Mutating a nanobody against ImmR

The target is the HTH-type transcriptional regulator ImmR from Bacillota.

Target sequence: MNQETIGKFIAACRKDKELTQTQLAEKLNITNRAVSKWETGKSIPDASIMLDFCKILGISVNELLSGERIAMENYQKKQKKILWNCSKKQIKPKKA

Starting nanobody, numbered sequentially along the chain: QVQLQESGGGLVQPGSSLRLSCAASGFTFNNYDMHWVRQAPGKGPEWVSSITGGGLITNYATSVKGRFSISRDNPSKTLYLQMNSLRPEDSAVYYCARQGPSVYGYGLSALDYRGQGTQVTVSS

Predicted structure:
């Protein structure tokens, strides 16, 4: 587990959600200082808040602990038999 | 009313580059992770690349890493795929797809909308 890598990942995910450290801390009912320590690699989020933290950032616990977004190709084996069917009216008719 | 419209495909020779575009409308574009998925005739869909809603984090399939670059321009609601060093095996219909908010799907099942696709053919 590389806390520096995890910290950089947390910062990237937070910024991607357009949240300040203060806004993230408020959503988790913790201090800015705790978020700052995570992002600088001084600590990692505690297990007691980890699920809520991941929900806010739109990541999984596995992604958090890996310090990276998990590429979708890791799921392709299960999807080989799945019909590619996400067209619920959003696909435009064939047109010029 | 979610709409995704891909463009930029064509017939090119091996080693060429192409830039695909995907125009998005009907949803708050910057709230959604976006993906490129391709499908060759007679084959299942293959995930190619993803980019987070804010554009800061990208991922690539092993088969395209180092050759393809995904990007987005949130003000213009446009997703891009720069494809360099194209190979015959890159020939496929390329779809732009939106990652849904559902917690039920993983992999391709997590994608809730896609466009009509744009054909890329790499042939000598």

All structures and outcomes here are computed predictions, and none has been checked by experiment.

1. What does Leu56→Ile/Asn59→Trp do in the binder's CDR2 loop? Leu56 rests against target Lys15 and Asp16, with a backbone hydrogen bond to the latter, while Asn59 bonds to the backbone of target Arg69 and touches Ala71. Result: The modelled interaction gets much stronger, and this candidate becomes the incumbent, the design on which further mutations are made. In a shifted pose, Ile56 keeps the old contacts and adds target Ala12. Trp59 lies against target Arg69 and hydrogen-bonds to the Ile70 backbone. A broad indole ring suits an arginine side chain, which may explain the gain, though neither mutation is tested alone.

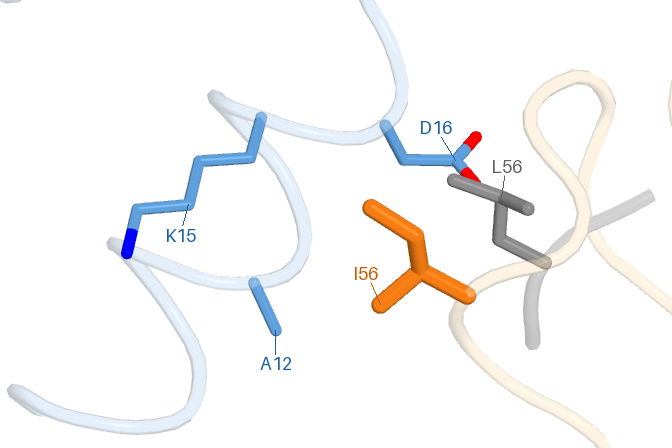
Leu56→Ile beside target Ala12, Lys15 and Asp16, with the old side chain gray, the new one orange and target residues blue. These views use one predicted model apiece and draw its polar contacts as dashes; some don't hold up in repeat predictions, and the text doesn't count them.

2. How does Thr52→Tyr/Gly107→Val fare? Thr52 in CDR2 touches and hydrogen-bonds to target Asp16, and Gly107 in CDR3 only grazes target Met72 and Tyr75. Result: The candidate underperforms the incumbent in silico and is dropped. Tyr52 spreads across target Cys13, Asp16, Lys17, Leu57, Ile59 and Arg69, and Val107 meets target Tyr75. However, the pose moves, and the hydrogen bond from position 52 switches to the target's Leu57 backbone. The added contacts may not repay disturbing the arrangement around Asp16.

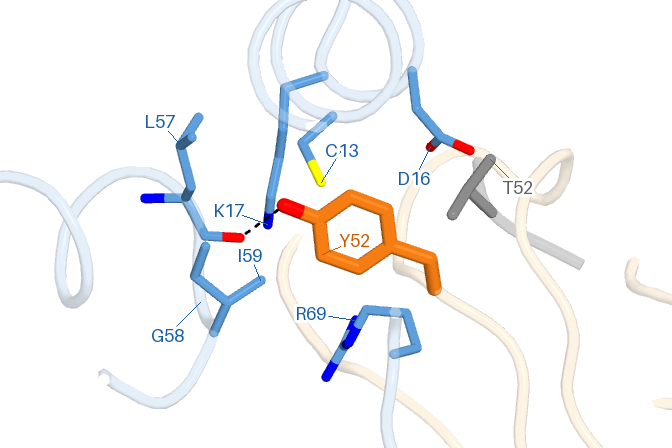
Thr52→Tyr among target Cys13, Asp16, Lys17, Leu57, Ile59 and Arg69.

3. What follows from Gly53→Tyr/Tyr104→Gln? Gly53 in CDR2 makes a backbone hydrogen bond to target Asp16, whereas Tyr104 in CDR3 has no lasting target contact. Result: The pair is predicted to be severely damaging, so the incumbent stays. No reliable binding pose emerges. A bulky ring replacing glycine could distort the turn that holds target Asp16.

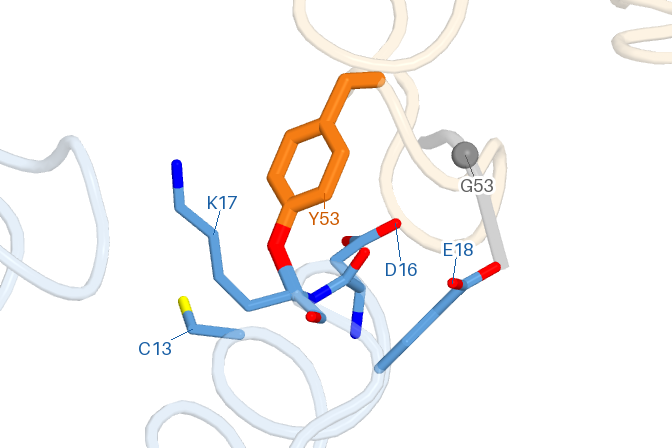
Gly53→Tyr with target Cys13, Asp16, Lys17 and Glu18.

4. What is the effect of Ile57→Arg/Leu108→Pro? Ile57 in CDR2 sits on target Phe9, Ala12 and Cys13, and Leu108 in CDR3 brushes target Met72. Result: The modelled interaction gets far weaker than the incumbent's, and the binder cannot be placed with confidence. Arginine would bring charge onto a largely nonpolar helix face, and proline could reshape CDR3. Either might be responsible.

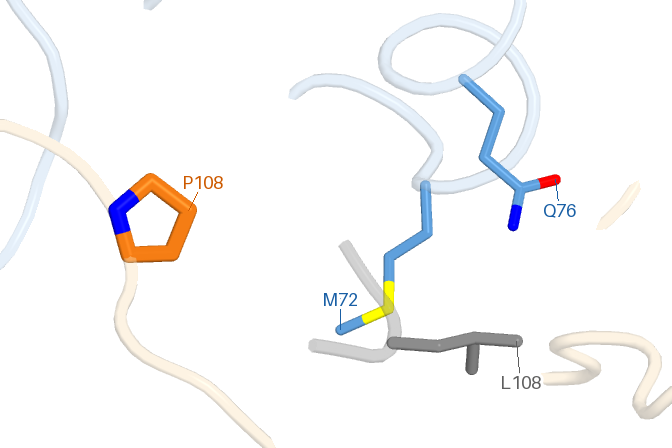
Leu108→Pro, overlaid on the earlier pose, near target Met72 and Gln76.

5. How does the complex respond to Ser50→Arg/Tyr113→Ser? Ser50 in CDR2 just reaches target Met72, and Tyr113 in CDR3 has no consistent partner in the incumbent. Result: These mutations are predicted to destabilize the complex greatly and are discarded. The geometry is uncertain, but a long cation at position 50 might crowd the interface or repel target Arg69.

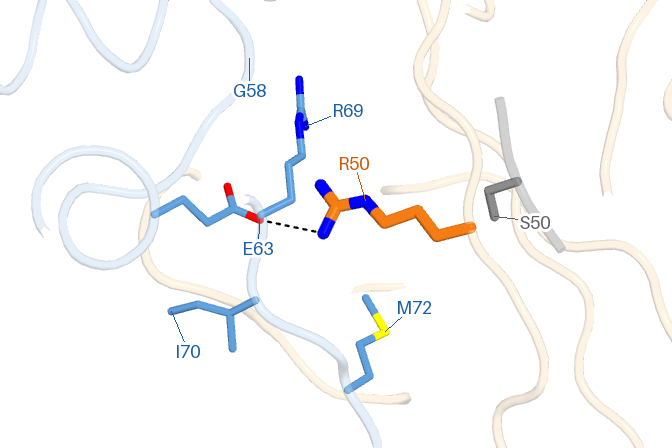
Ser50→Arg with target Glu63, Arg69, Ile70 and Met72.

6. What happens with Ile56→Ser/Trp59→Asn? Ile56 covers target Ala12, Lys15 and Asp16, while Trp59 engages target Arg69 and the Ile70 backbone. Result: This candidate underperforms by a wide margin in silico, with no dependable pose. Both replacements remove nonpolar surface. Since the starting design docks with Asn59, serine at position 56 probably contributes to the loss.

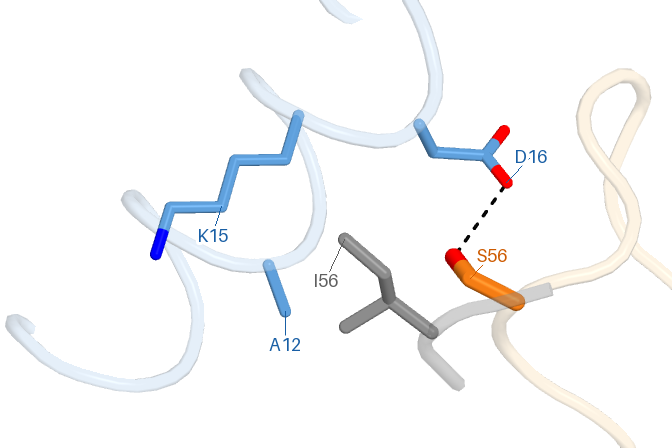
Ile56→Ser beside target Ala12, Lys15 and Asp16.

7. What comes of Asp33→Ala/Ser109→Asp? Asp33 in CDR1 forms a salt bridge with target Arg69, and Ser109 in CDR3 makes no persistent contact. Result: The prediction is heavy damage, and the incumbent stands. No convincing complex forms in the model. Alanine cannot pair with arginine's charge, a plausible cause, although the new acid in CDR3 may also matter.

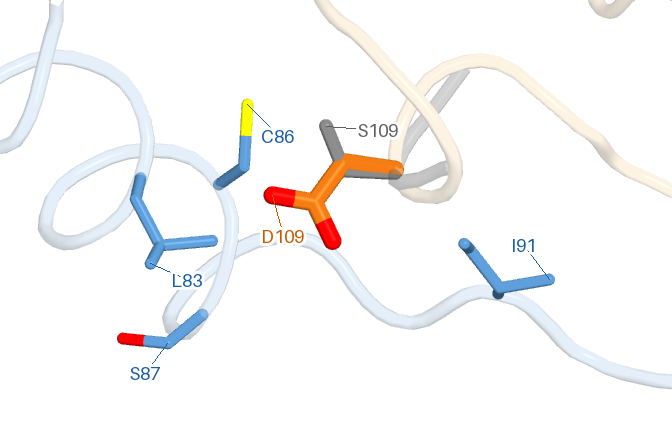
Ser109→Asp, overlaid on the earlier pose, with target Leu83, Cys86, Ser87 and Ile91.

8. How does Ile57→Trp/Trp59→Asp compare with the incumbent? Ile57 contacts target Phe9, Ala12 and Cys13, and Trp59 leans on target Arg69. Result: The modelled interaction gets much weaker, leaving the binder's position unresolved. Tryptophan may be too large for the helix patch. Aspartate could in principle pair with target Arg69, but it gives up the broad ring surface.

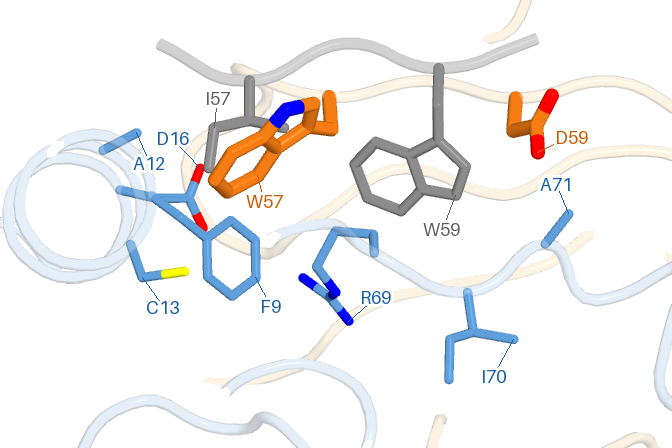
Ile57→Trp/Trp59→Asp with target Phe9, Ala12, Cys13, Arg69 and Ile70.

9. What does Thr52→Lys/Trp59→Arg change? Thr52 hydrogen-bonds to target Asp16, and Trp59 contacts target Arg69 and Ile70. Result: Strong destabilization is predicted, and the incumbent is kept. Without a trustworthy pose the cause is conjecture, but both new positive charges could lie near target Arg69, outweighing any attraction to Asp16.

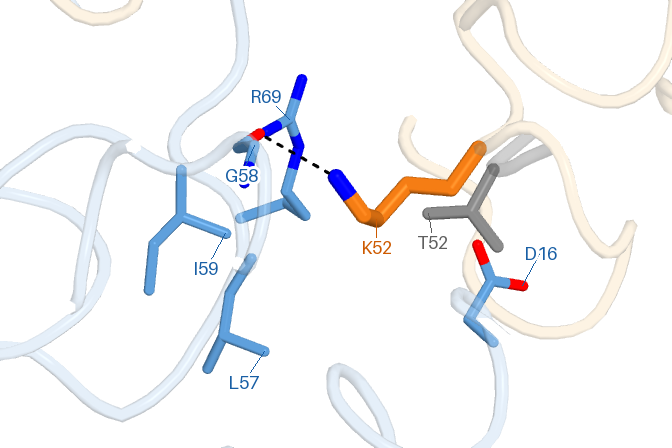
Thr52→Lys near target Asp16, Leu57, Ile59 and Arg69.

10. Where does Gly53→Leu/Ser109→Arg lead? The Gly53 backbone bonds to target Asp16, while Ser109 has no regular target partner. Result: In silico it falls far short of the incumbent and finds no clear docking arrangement. As in candidate 3, a large side chain may disrupt the CDR2 turn, though Arg109 could share the blame.

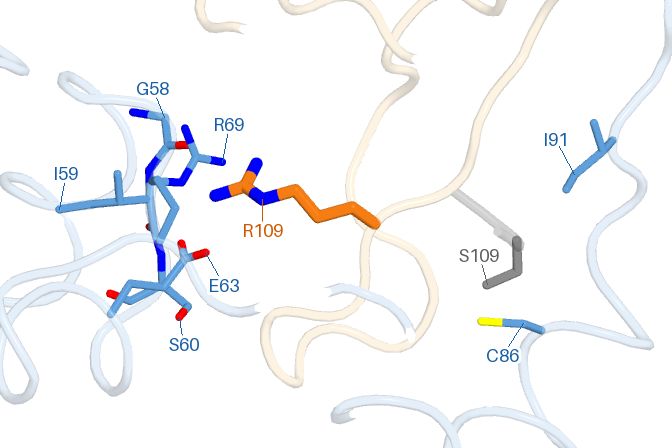
Ser109→Arg, overlaid on the earlier pose, with target Glu63, Arg69, Cys86 and Ile91.

11. What does Asn30→Leu/Asp112→Tyr do? Neither Asn30 in CDR1 nor Asp112 in CDR3 touches the target consistently. Result: The pair is predicted to be highly damaging and is set aside. Leu30 still lacks a partner, and Tyr112 only skims target Cys86. As the pose shifts, binder Leu108 gains contact with target Ile82, and binder Thr52 loses its packing against target Asp16. These modest changes do not explain so large a loss.

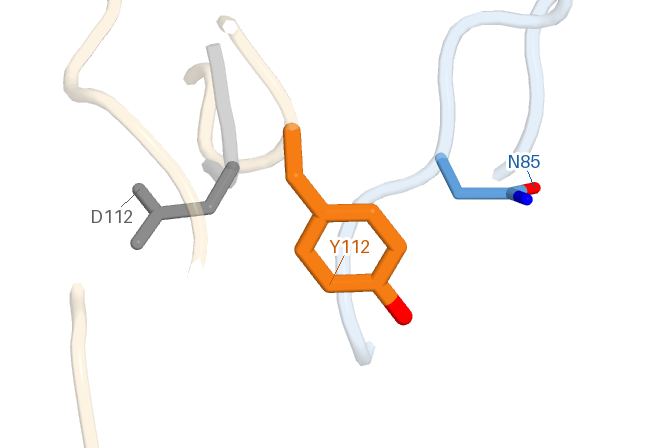
Asp112→Tyr near target Asn85, with the old binder overlaid on the new pose.

12. How does Gln99→Lys/Leu111→Phe play out in CDR3? Gln99 lightly touches target Met72, and Leu111 rests against it. Result: The combination is predicted to be advantageous and becomes the new incumbent. In an adjusted pose, Lys99 lies against target Met72, presumably through its hydrocarbon stem. Phe111 contacts target Met72 and Trp84 and forms a backbone-to-backbone hydrogen bond with Ser87. Fuller nonpolar packing probably outweighs the packing lost between binder Tyr106 and target Tyr75 and between binder Thr52 and target Asp16. Each mutation's share is unknown.

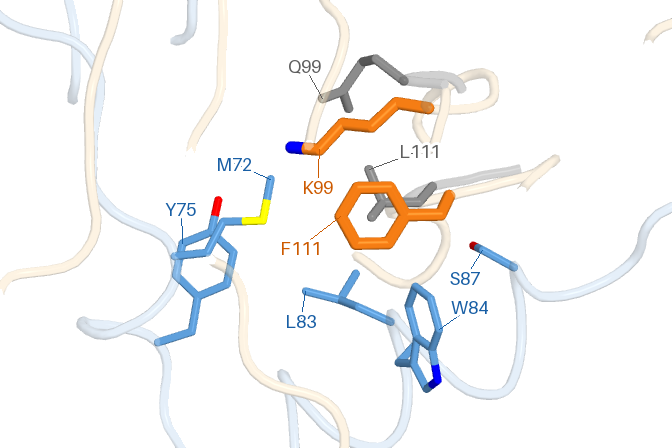
Gln99→Lys/Leu111→Phe with target Met72, Tyr75, Leu83, Trp84 and Ser87, the old binder overlaid on the new pose.

13. What is the effect of Gly53→Ala/Ala110→Val? Gly53 now only grazes target Asp16, and Ala110 in CDR3 nestles against target Leu83. Result: The modelled interaction gets weaker, so candidate 12 remains the incumbent. Ala53 adds no real contact, and Val110 scarcely reaches target Leu83 despite being larger. Branched valine may fit poorly here, or the CDR2 turn may need glycine's flexibility.

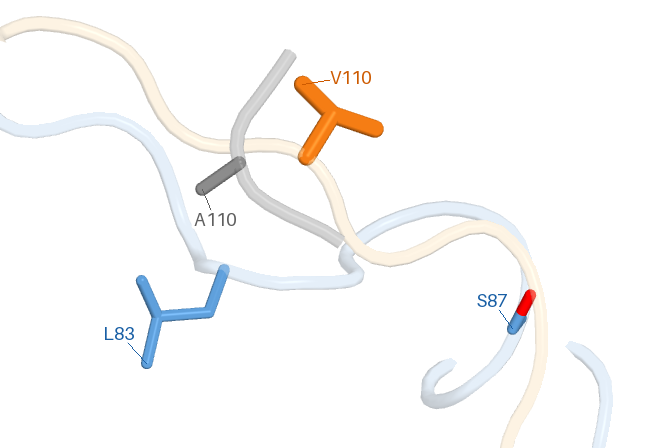
Ala110→Val beside target Leu83 and Ser87.

14. What happens with Gly55→Tyr/Ile56→Lys? Both CDR2 residues make backbone hydrogen bonds to target Asp16, and Ile56 also touches target Ala12 and Lys15. Result: The pair is predicted to destabilize the complex severely, and no credible pose is found. Tyrosine may strain the turn, while lysine would put a positive charge beside target Lys15.

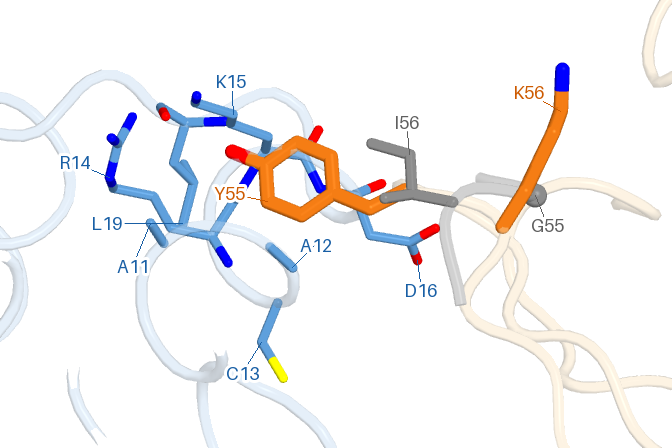
Gly55→Tyr/Ile56→Lys, overlaid on the earlier pose, with target Ala12, Lys15, Asp16 and Leu19.

15. How does Trp59→Asn/Lys99→Gly fare? Trp59 engages target Arg69 and Ile70, and Lys99 lies on target Met72. Result: The candidate greatly underperforms the incumbent in silico. Asn59 bonds to the target's Arg69 backbone but lacks the ring's packing, and Gly99 has no stable contact. The pose shifts, and binder His35 also leaves target Met72. Reduced packing at both sites probably explains the loss, despite some new contacts elsewhere.

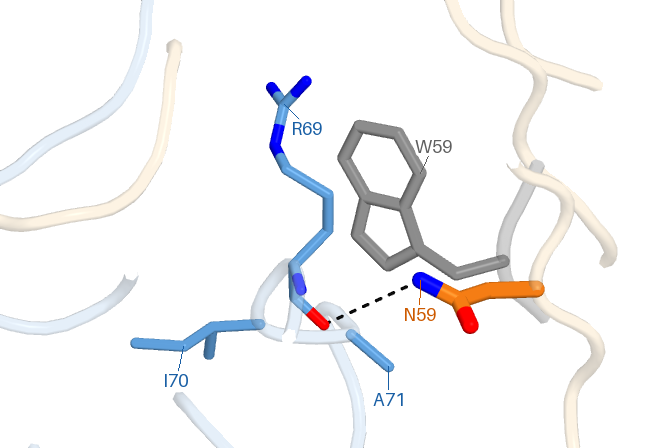
Trp59→Asn beside target Arg69, Ile70 and Ala71.

16. What follows from His35→Val/Gly54→Tyr? His35 in CDR1 touches target Met72, and the Gly54 backbone in CDR2 bonds to target Asp16. Result: The modelled interaction gets far weaker, and the incumbent holds. Tyr54 keeps the backbone bond, packs against target Asp16 and Glu18, and hydrogen-bonds to Glu18. Meanwhile, neither Val35 nor Lys99 of the binder packs against target Met72. Uncovering that methionine may cost more than the tyrosine adds.

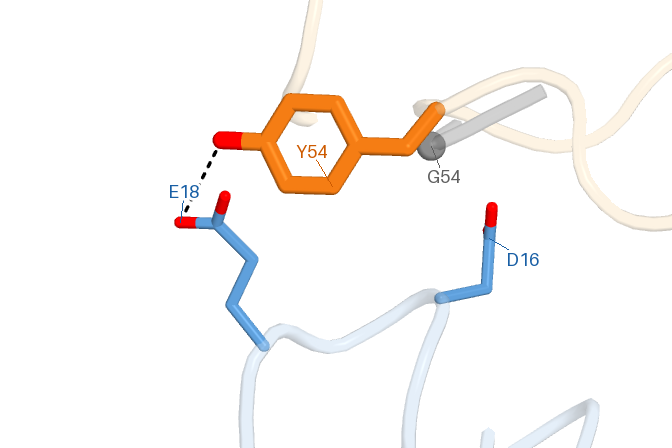
Gly54→Tyr with target Asp16 and Glu18.

17. What does Leu108→Trp/Phe111→Asn do? Leu108 now rests on target Ile82, and Phe111 engages target Met72, Trp84 and Ser87. Result: The mutations are predicted to be damaging and are not kept. In the altered pose, Trp108 merely brushes target Met72, and Asn111 holds no lasting contact. A small polar amide is probably a poor substitute for a ring between methionine and tryptophan.

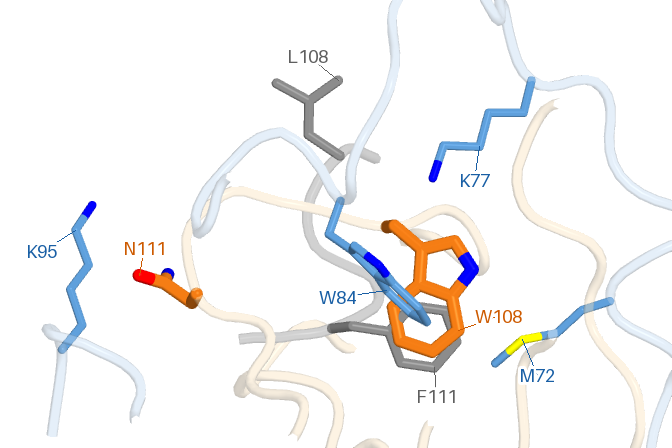
Leu108→Trp/Phe111→Asn with target Met72, Lys77, Trp84 and Lys95, the old binder overlaid on the new pose.

The best design overall is candidate 12, carrying Leu56→Ile/Asn59→Trp/Gln99→Lys/Leu111→Phe. It far outperforms the starting nanobody in silico, and its interface is predicted with moderate confidence.

Final sequence: QVQLQESGGGLVQPGSSLRLSCAASGFTFNNYDMHWVRQAPGKGPEWVSSITGGGIITWYATSVKGRFSISRDNPSKTLYLQMNSLRPEDSAVYYCARKGPSVYGYGLSAFDYRGQGTQVTVSS

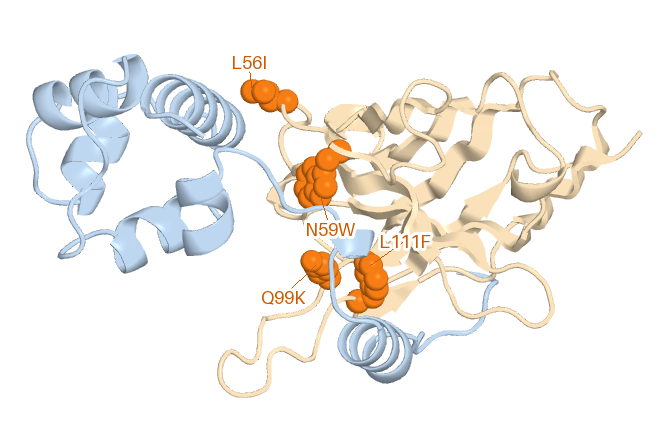
The whole final complex, with the target pale blue, the binder pale orange and side chains that differ from the start as orange spheres.

What does ImmR want from a binder? The predictions favor a compact CDR2 turn around target Asp16, with glycines at binder positions 53 to 55 and hydrogen bonds from Thr52 and the backbone of residues 54 to 56. Medium-sized aliphatic side chains, binder Ile56 and Ile57, cover the target helix from Phe9 to Asp16. Target Arg69 is best met by an acid at binder position 33 and a broad aromatic ring at 59.

The predictions also favor enclosing target Met72 with binder His35, Trp47, Lys99 and an aromatic Phe111. That ring joins framework Val37, Pro45, Tyr95 and Arg114 around target Trp84. Binder Leu108 and a small Ala110 meet target Ile82 and Leu83, and framework Thr62 hydrogen-bonds to target Glu73.

The modelled outcomes argue against adding bulk to the CDR2 turn, placing positive charge near target Arg69, putting polar residues at binder positions 56, 57 or 111, and trading the packing on target Met72 for contacts elsewhere. Because the mutations come in pairs, these preferences for individual positions remain inferences.